Side-chain preferences of a minibinder for a helix-turn-helix protein

An asparagine stands out on one helix of the target, a polar side chain flanked by leucines and alanines, where a binder can both pack and make hydrogen bonds. The target is a helix-turn-helix domain-containing protein from the Bacteroidota/Chlorobiota group, and the binder is an 82-residue minibinder. Nothing here has been assayed, so every structure and every effect on binding is a model's prediction.

Target sequence: MNSLGERIRNLRESKDLLLGQVTAYLEIDTALLSKMERGARRLTREQVVALSKHFGVDEKDLLTLWLSDKILNSVKDDKYAALALNKATELLTNKA

Starting binder: DSLAEMSYEELLQRARRLLRRFRRKAEAAGDTENLQIADAIANSIDRLEEAVKRGFDEDEAKVLLRVIIVILERDIRRIDAQ

Structure prediction before any mutation:
């Protein structure tokens, strides 16, 4: 799952930015950012917040994608993923 | 379309469309294990929708709906590969 990486690539390309222009801001190298955009590496929370400031978007929008990707990576390929999600949903929504 | 840019309502409708497709495939295959999975996913979607009506945060619901959609797409591909 790589919804955050796709969103970051779209933001960067919509501003006609090269990988190097974004990586200079984040103090990471272009190979790492390229891997993150493709989903081969995960950003830290601090990096996600820094990107939101750089692109002028609400950090909540990027952090929710980041969390979605984290959850999916935790359960990928597990045959019980849907049952576990059902239980988690029950627990999260029982007091809403 | 990108899941990242979908609204809560769009994600809900997509999840329900995928669930109907998954259930139809499991029924056609006579696959009782996948029918049980479909029931669990249906329960998750129904509980999320009801919780949002009671004030559960839509942004948190969107996170869970995106996960549901990806699991449904994976499970559909798994049936199709059989």
């Amino acid at each position: 799952m790589n919804s955050l990486g796709e969103r970051i690539r779209n933001l960067r390309e919509s501003k006609d930015l090269l990988l190097g222009q974004v990586t200079a801001y984040l103090e990471i190298d272009t190979a790492l950012l390229s891997k993150m955009e493709r989903g081969a590496r995960r950003l830290t929370r601090e990096q996600v917040v820094a990107l939101s400031k750089h692109f002028g978007v609400d950090e909540k929008d990027l952090l929710t994608l980041w969390l979605s990707d984290k959850i999916l990576n935790s359960v990928k390929d597990d045959k019980y993923a849907a049952l576990a999600l059902n239980k988690a949903t029950e627990l999260l929504t029982n007091k809403a | 379309d990108s899941l990242a840019e979908m609204s809560y309502e769009e994600l809900l409708q997509r999840a329900r469309r995928l669930l109907r497709r998954f259930r139809r495939k499991a029924e056609a295959a006579g696959d009782t294990e996948n029918l049980q999975i479909a029931d669990a996913i249906a329960n998750s979607i129904d509980r999320l929708e009801e919780a949002v009506k009671r004030g559960f945060d839509e942004d948190e619901a969107k996170v869970l709906l995106r996960v549901i959609i990806v699991i449904l797409e994976r499970d559909i591909r798994r049936i199709d590969a059989q």

That asparagine is the target's N86. Binder helix 2 runs past it, helix 3 lies against the target's T64, S68, L72 and L85, and the binder's N-terminal loop reaches the target's R7. Mutations are always in the binder, and each mutant is compared with the baseline, the best design so far.

The L3V+S44L mutant is predicted to bind less strongly than the baseline. Binder L3 only grazes the target's M1, whereas S44 hydrogen-bonds to the target's N86 and packs against T89. Leucine cannot make that bond, a plausible cause, but the mutant has no reliable modelled placement and the mutations are not tested apart.

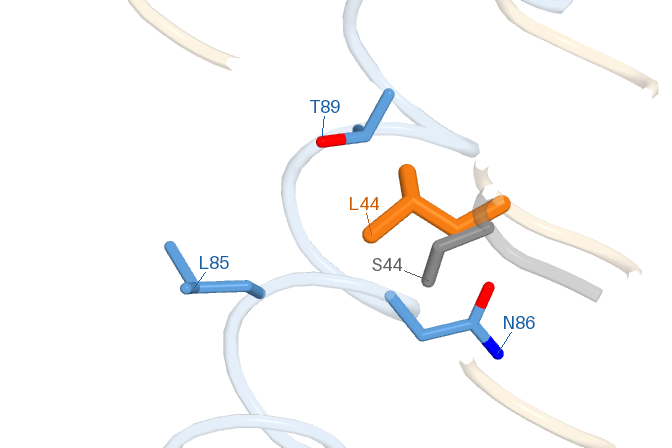
S44L beside target L85, N86 and T89, with the old side chain in gray, the new one in orange and target residues in blue. Throughout, dashed lines are the polar contacts of just the one model drawn; the discussion ignores those that don't recur across predictions.

I71V is probably indistinguishable from the baseline in predicted binding. The smaller valine still reaches the target's A81, A82 and L85, so this nonpolar patch seems to tolerate one carbon fewer, although binder L48 and I68 lose their packing. The baseline stays.

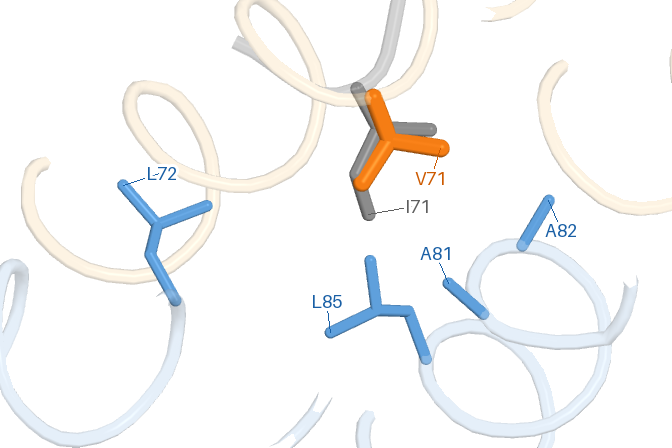
I71V with target L72, A81, A82 and L85.

The L48H+R54W mutant is expected to bind far less avidly than the baseline. Binder L48 rests on the target's T89, and R54 has no lasting contact. A polar ring may suit the threonine's methyl group poorly, but with no dependable model of the complex, the bulky tryptophan cannot be ruled out.

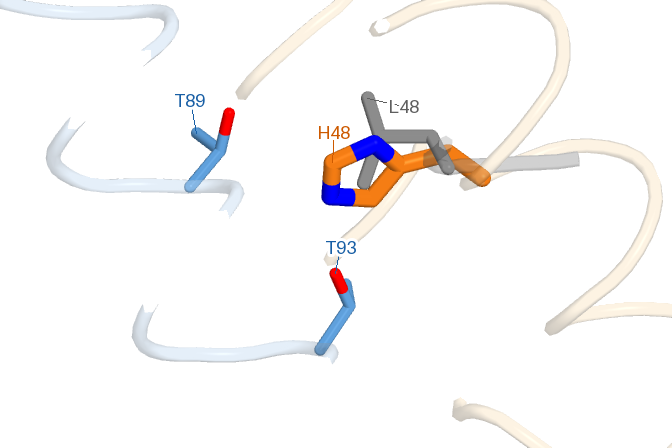
L48H near target T89 and T93.

E5M leaves the binder's computed hold about as it was. The glutamate's salt bridge to the target's R7 gives way to methionine packing on the same arginine, and binder R74 gains contact with the target's K76. The charge pair appears replaceable, but the mutation is not kept.

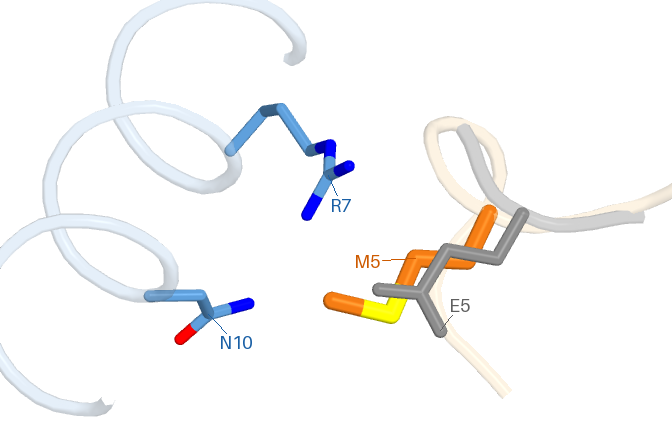
E5M with target R7 and N10.

F56H+V63Y is classed as sharply reducing predicted affinity. In the baseline, binder F56 covers the target's L92, T93 and A96, while V63 sits against its T64 and S68. Histidine is a more polar cover and tyrosine may be too large for the valine's space; either could be why no convincing placement emerges.

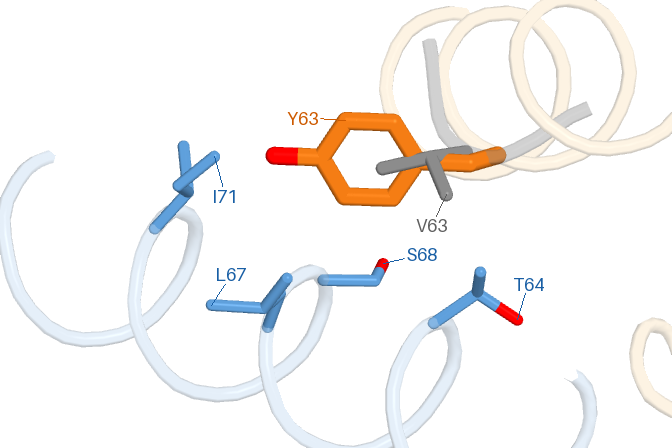
V63Y among target T64, L67, S68 and I71.

L48M+D57E is probably a worse binder, according to the model. Binder L48 packs on the target's T89 and D57 only brushes its K60. Both mutations are conservative, and the mutant's position is too uncertain to show what changes, so the contacts leave this loss unexplained.

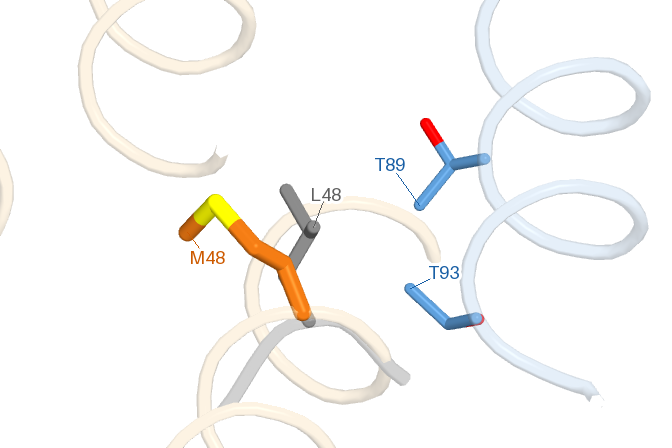
L48M near target T89 and T93.

It seems from the prediction that R47E+V63I binds less strongly than the baseline. Binder R47 lies against the target's E90, where a glutamate would bring like charges together, and isoleucine adds bulk beside the target's T64 and S68. Both explanations are inferences, as the mutant is not placed with confidence.

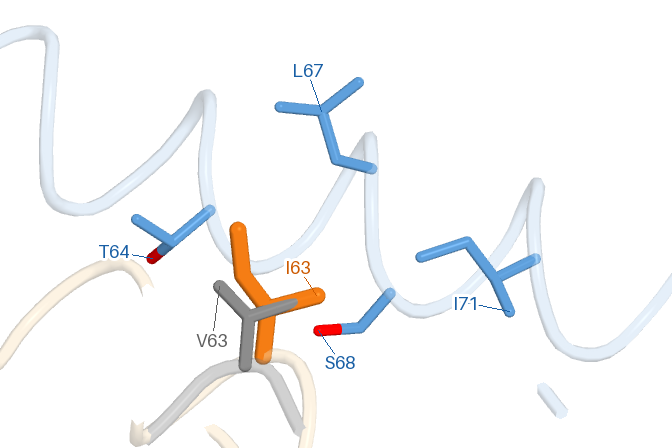
V63I among target T64, L67, S68 and I71.

R54K+I71R is flagged as probably much looser than the baseline in the model, which finds no trustworthy placement for it. Binder R54 makes no steady contact, but I71 lies on the target's A81, A82 and L85. A long, charged side chain on that nonpolar patch is the likelier cause, given that valine is tolerated there.

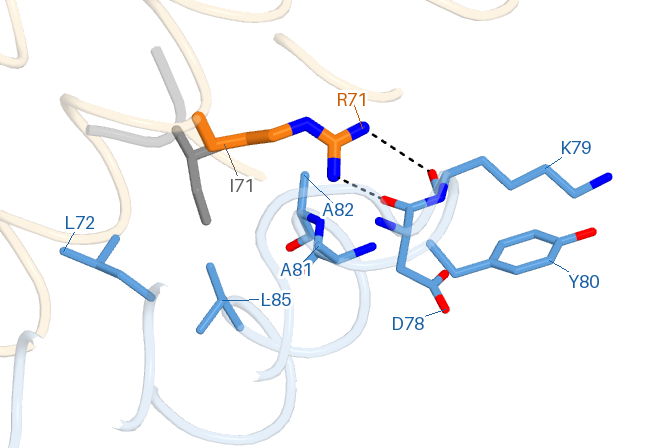
I71R with target L72, D78, K79, Y80, A81, A82 and L85.

The A40G+V63L mutant is expected to bind much as the baseline does, and is not kept. Leucine retains the valine's contacts with the target's T64 and S68, while glycine all but loses the alanine's contact with N86. Binder N43 also loses its hydrogen bond to N86, and I41 and L48 their packing. Gains may offset this: binder A4 meets the target's S3, and E5 hydrogen-bonds to its N10.

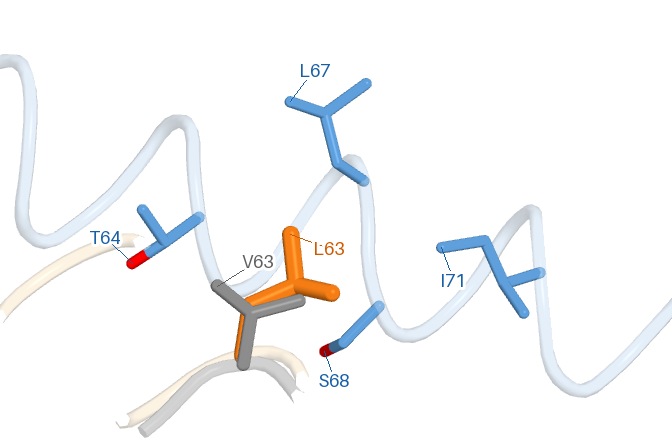
V63L among target T64, L67, S68 and I71.

E5Y+A40I tightens the predicted hold and becomes the baseline. Tyrosine gives up the salt bridge to the target's R7 but packs on that arginine and hydrogen-bonds to N10. Where alanine touches only the target's N86, isoleucine also reaches A82 and L83, and its backbone hydrogen-bonds to N86. Binder R47 picks up the target's T89 as S44 and L48 leave it, and binder I71 comes off A82. Both new side chains look useful, and neither can be credited alone.

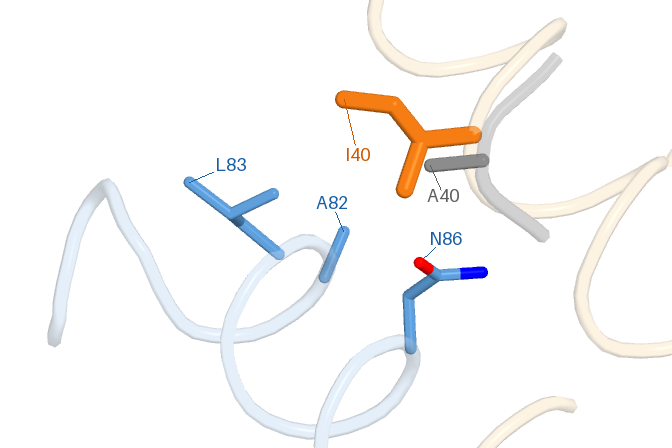
A40I with target A82, L83 and N86.

V70S is classed as strongly enhancing predicted affinity and is carried into the baseline. Valine packs on the target's M1 and L72; serine keeps only L72. Elsewhere, binder S2 gains a hydrogen bond to the target's E6, the backbone of V63 gains one to S68, and L48 returns to T89, while F56 leaves A96. The serine's own contacts do not explain so large a gain, but a smaller, polar residue may let the binder settle more closely.

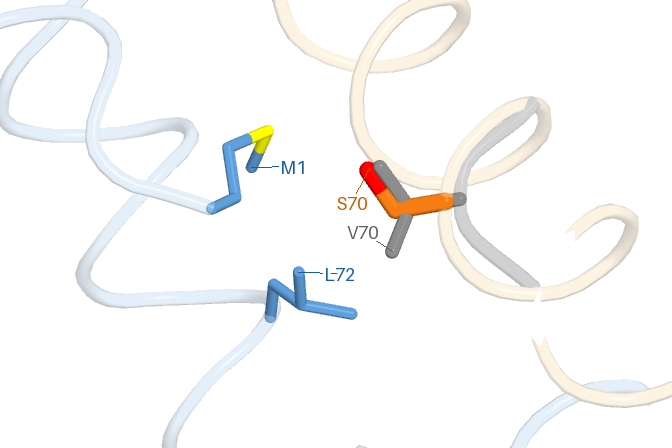
V70S with target M1 and L72.

Y5Q+V63I is modelled as a worse binder than the baseline. Glutamine still packs on the target's R7 but loses the tyrosine's packing and hydrogen bond at N10. Isoleucine keeps the target's T64 and S68, without the valine's contact with L67 or its backbone bond to S68. The hydrogen bonds from binder S2 and I40 also go. This is another loss involving V63I, though again with a partner mutation.

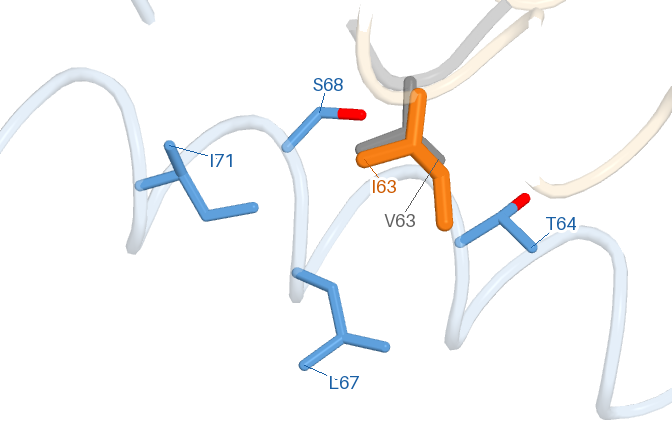
V63I among target T64, L67, S68 and I71.

The Y5T+I68T mutant appears, in the model, to bind less strongly than the baseline. Threonine at binder position 5 hardly reaches the target's R7 and loses N10, while threonine at 68 nearly lets go of L85. Binder I71 gains packing on L85, but S2, L48 and V63 lose contacts. Both threonines are probably too short for the surfaces their predecessors cover.

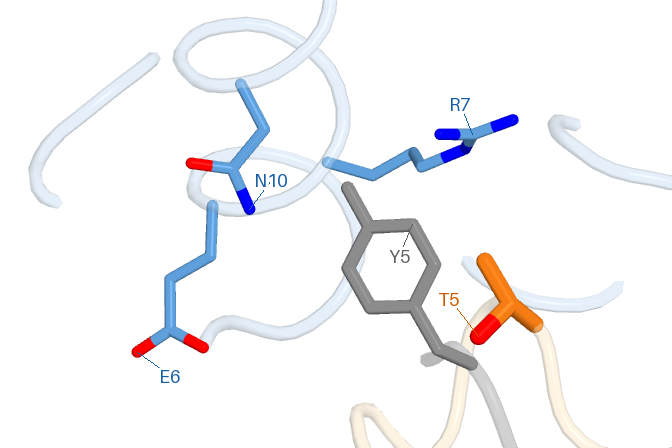
Y5T near target E6, R7 and N10.

A4N+I40F is flagged as far looser than the baseline in predicted binding. Asparagine keeps the alanine's contact with the target's L65 and hydrogen-bonds to the backbone of S3. Phenylalanine retains only the target's L83, losing A82 and both the packing and backbone bond at N86. Binder S2 and Y5 lose hydrogen bonds too, and new contacts from F56, R66 and I71 evidently do not compensate. The ring may be too large for this spot, although A4N could share the blame.

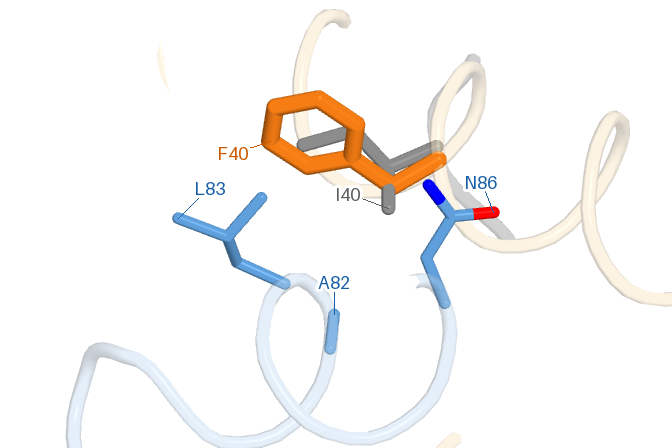
I40F with target A82, L83 and N86.

The R47I+R74K mutant is predicted to bind about as avidly as the baseline, which stays. Isoleucine packs on the target's T89 and E90 as arginine does, suggesting that position 47 needs no positive charge. Lysine exchanges the arginine's packing and hydrogen bond at the target's K76 for a salt bridge to D77. Binder L64 gains the target's T89, while I40 loses its backbone bond to N86.

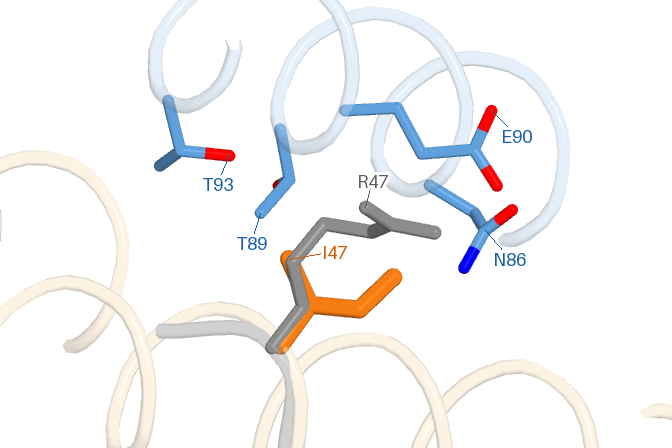
R47I with target N86, T89, E90 and T93.

D1S+F56W leaves the computed hold tighter and becomes the baseline. Neither residue at binder position 1 has a steady target contact. Tryptophan lies on the target's L92 and T93, as phenylalanine does, while binder L64 moves from the target's L92 to T89 and R47 leaves T89. The broader ring may cover this helix end better, but the contacts hardly show it, and removing the N-terminal aspartate may also matter.

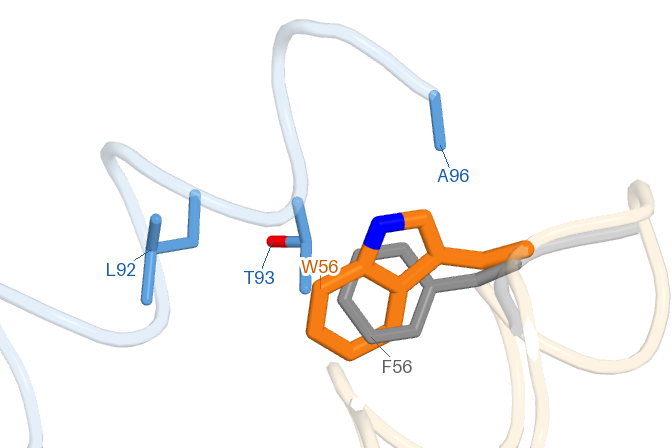
F56W with target L92, T93 and A96.

The best design overall carries D1S+E5Y+A40I+F56W+V70S. It is predicted to bind far better than the starting design, with a confidently modelled interface.

Final binder: SSLAYMSYEELLQRARRLLRRFRRKAEAAGDTENLQIADIIANSIDRLEEAVKRGWDEDEAKVLLRVIISILERDIRRIDAQ

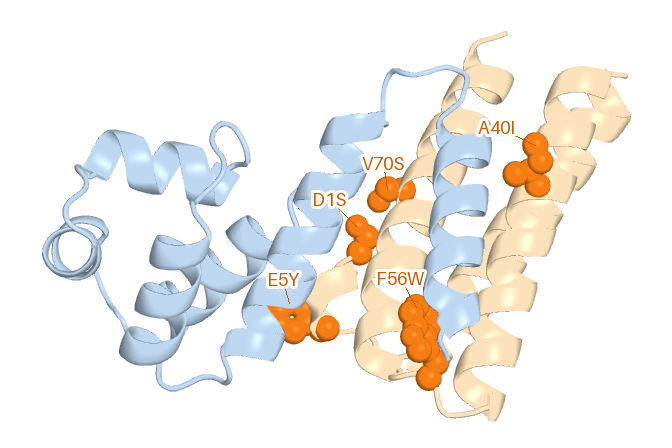
The whole final complex, with the target in pale blue, the binder in pale orange and side chains that differ from the start as orange spheres.

Around the target's N86, the predictions favor hydrogen-bonding side chains at binder positions 43 and 44, with isoleucine at 40 spanning the target's A82, L83 and N86. Further along that helix, they favor leucine at binder 48 against T89 and a large aromatic at 56 over L92 and T93. On binder helix 3, they favor valine or leucine at 63 against the target's T64 and S68, nonpolar residues at 67 and 68 against its L85, and isoleucine or valine at 71, although that residue has no steady contact in the final model. Serine at binder 70, beside the target's L72, is the only gain traced to a single mutation. Tyrosine at binder 5 suits the target's R7 and N10, and binder D57 and D59 pair with its K60, while positions 47 and 74 appear to allow some latitude.

The predictions argue against arginine at binder 71, glutamate at 47, leucine at 44, histidine or methionine at 48, histidine at 56, phenylalanine at 40, tyrosine or isoleucine at 63, glutamine or threonine at 5, and threonine at 68. Each of these cautions comes from a double mutant and is correspondingly tentative.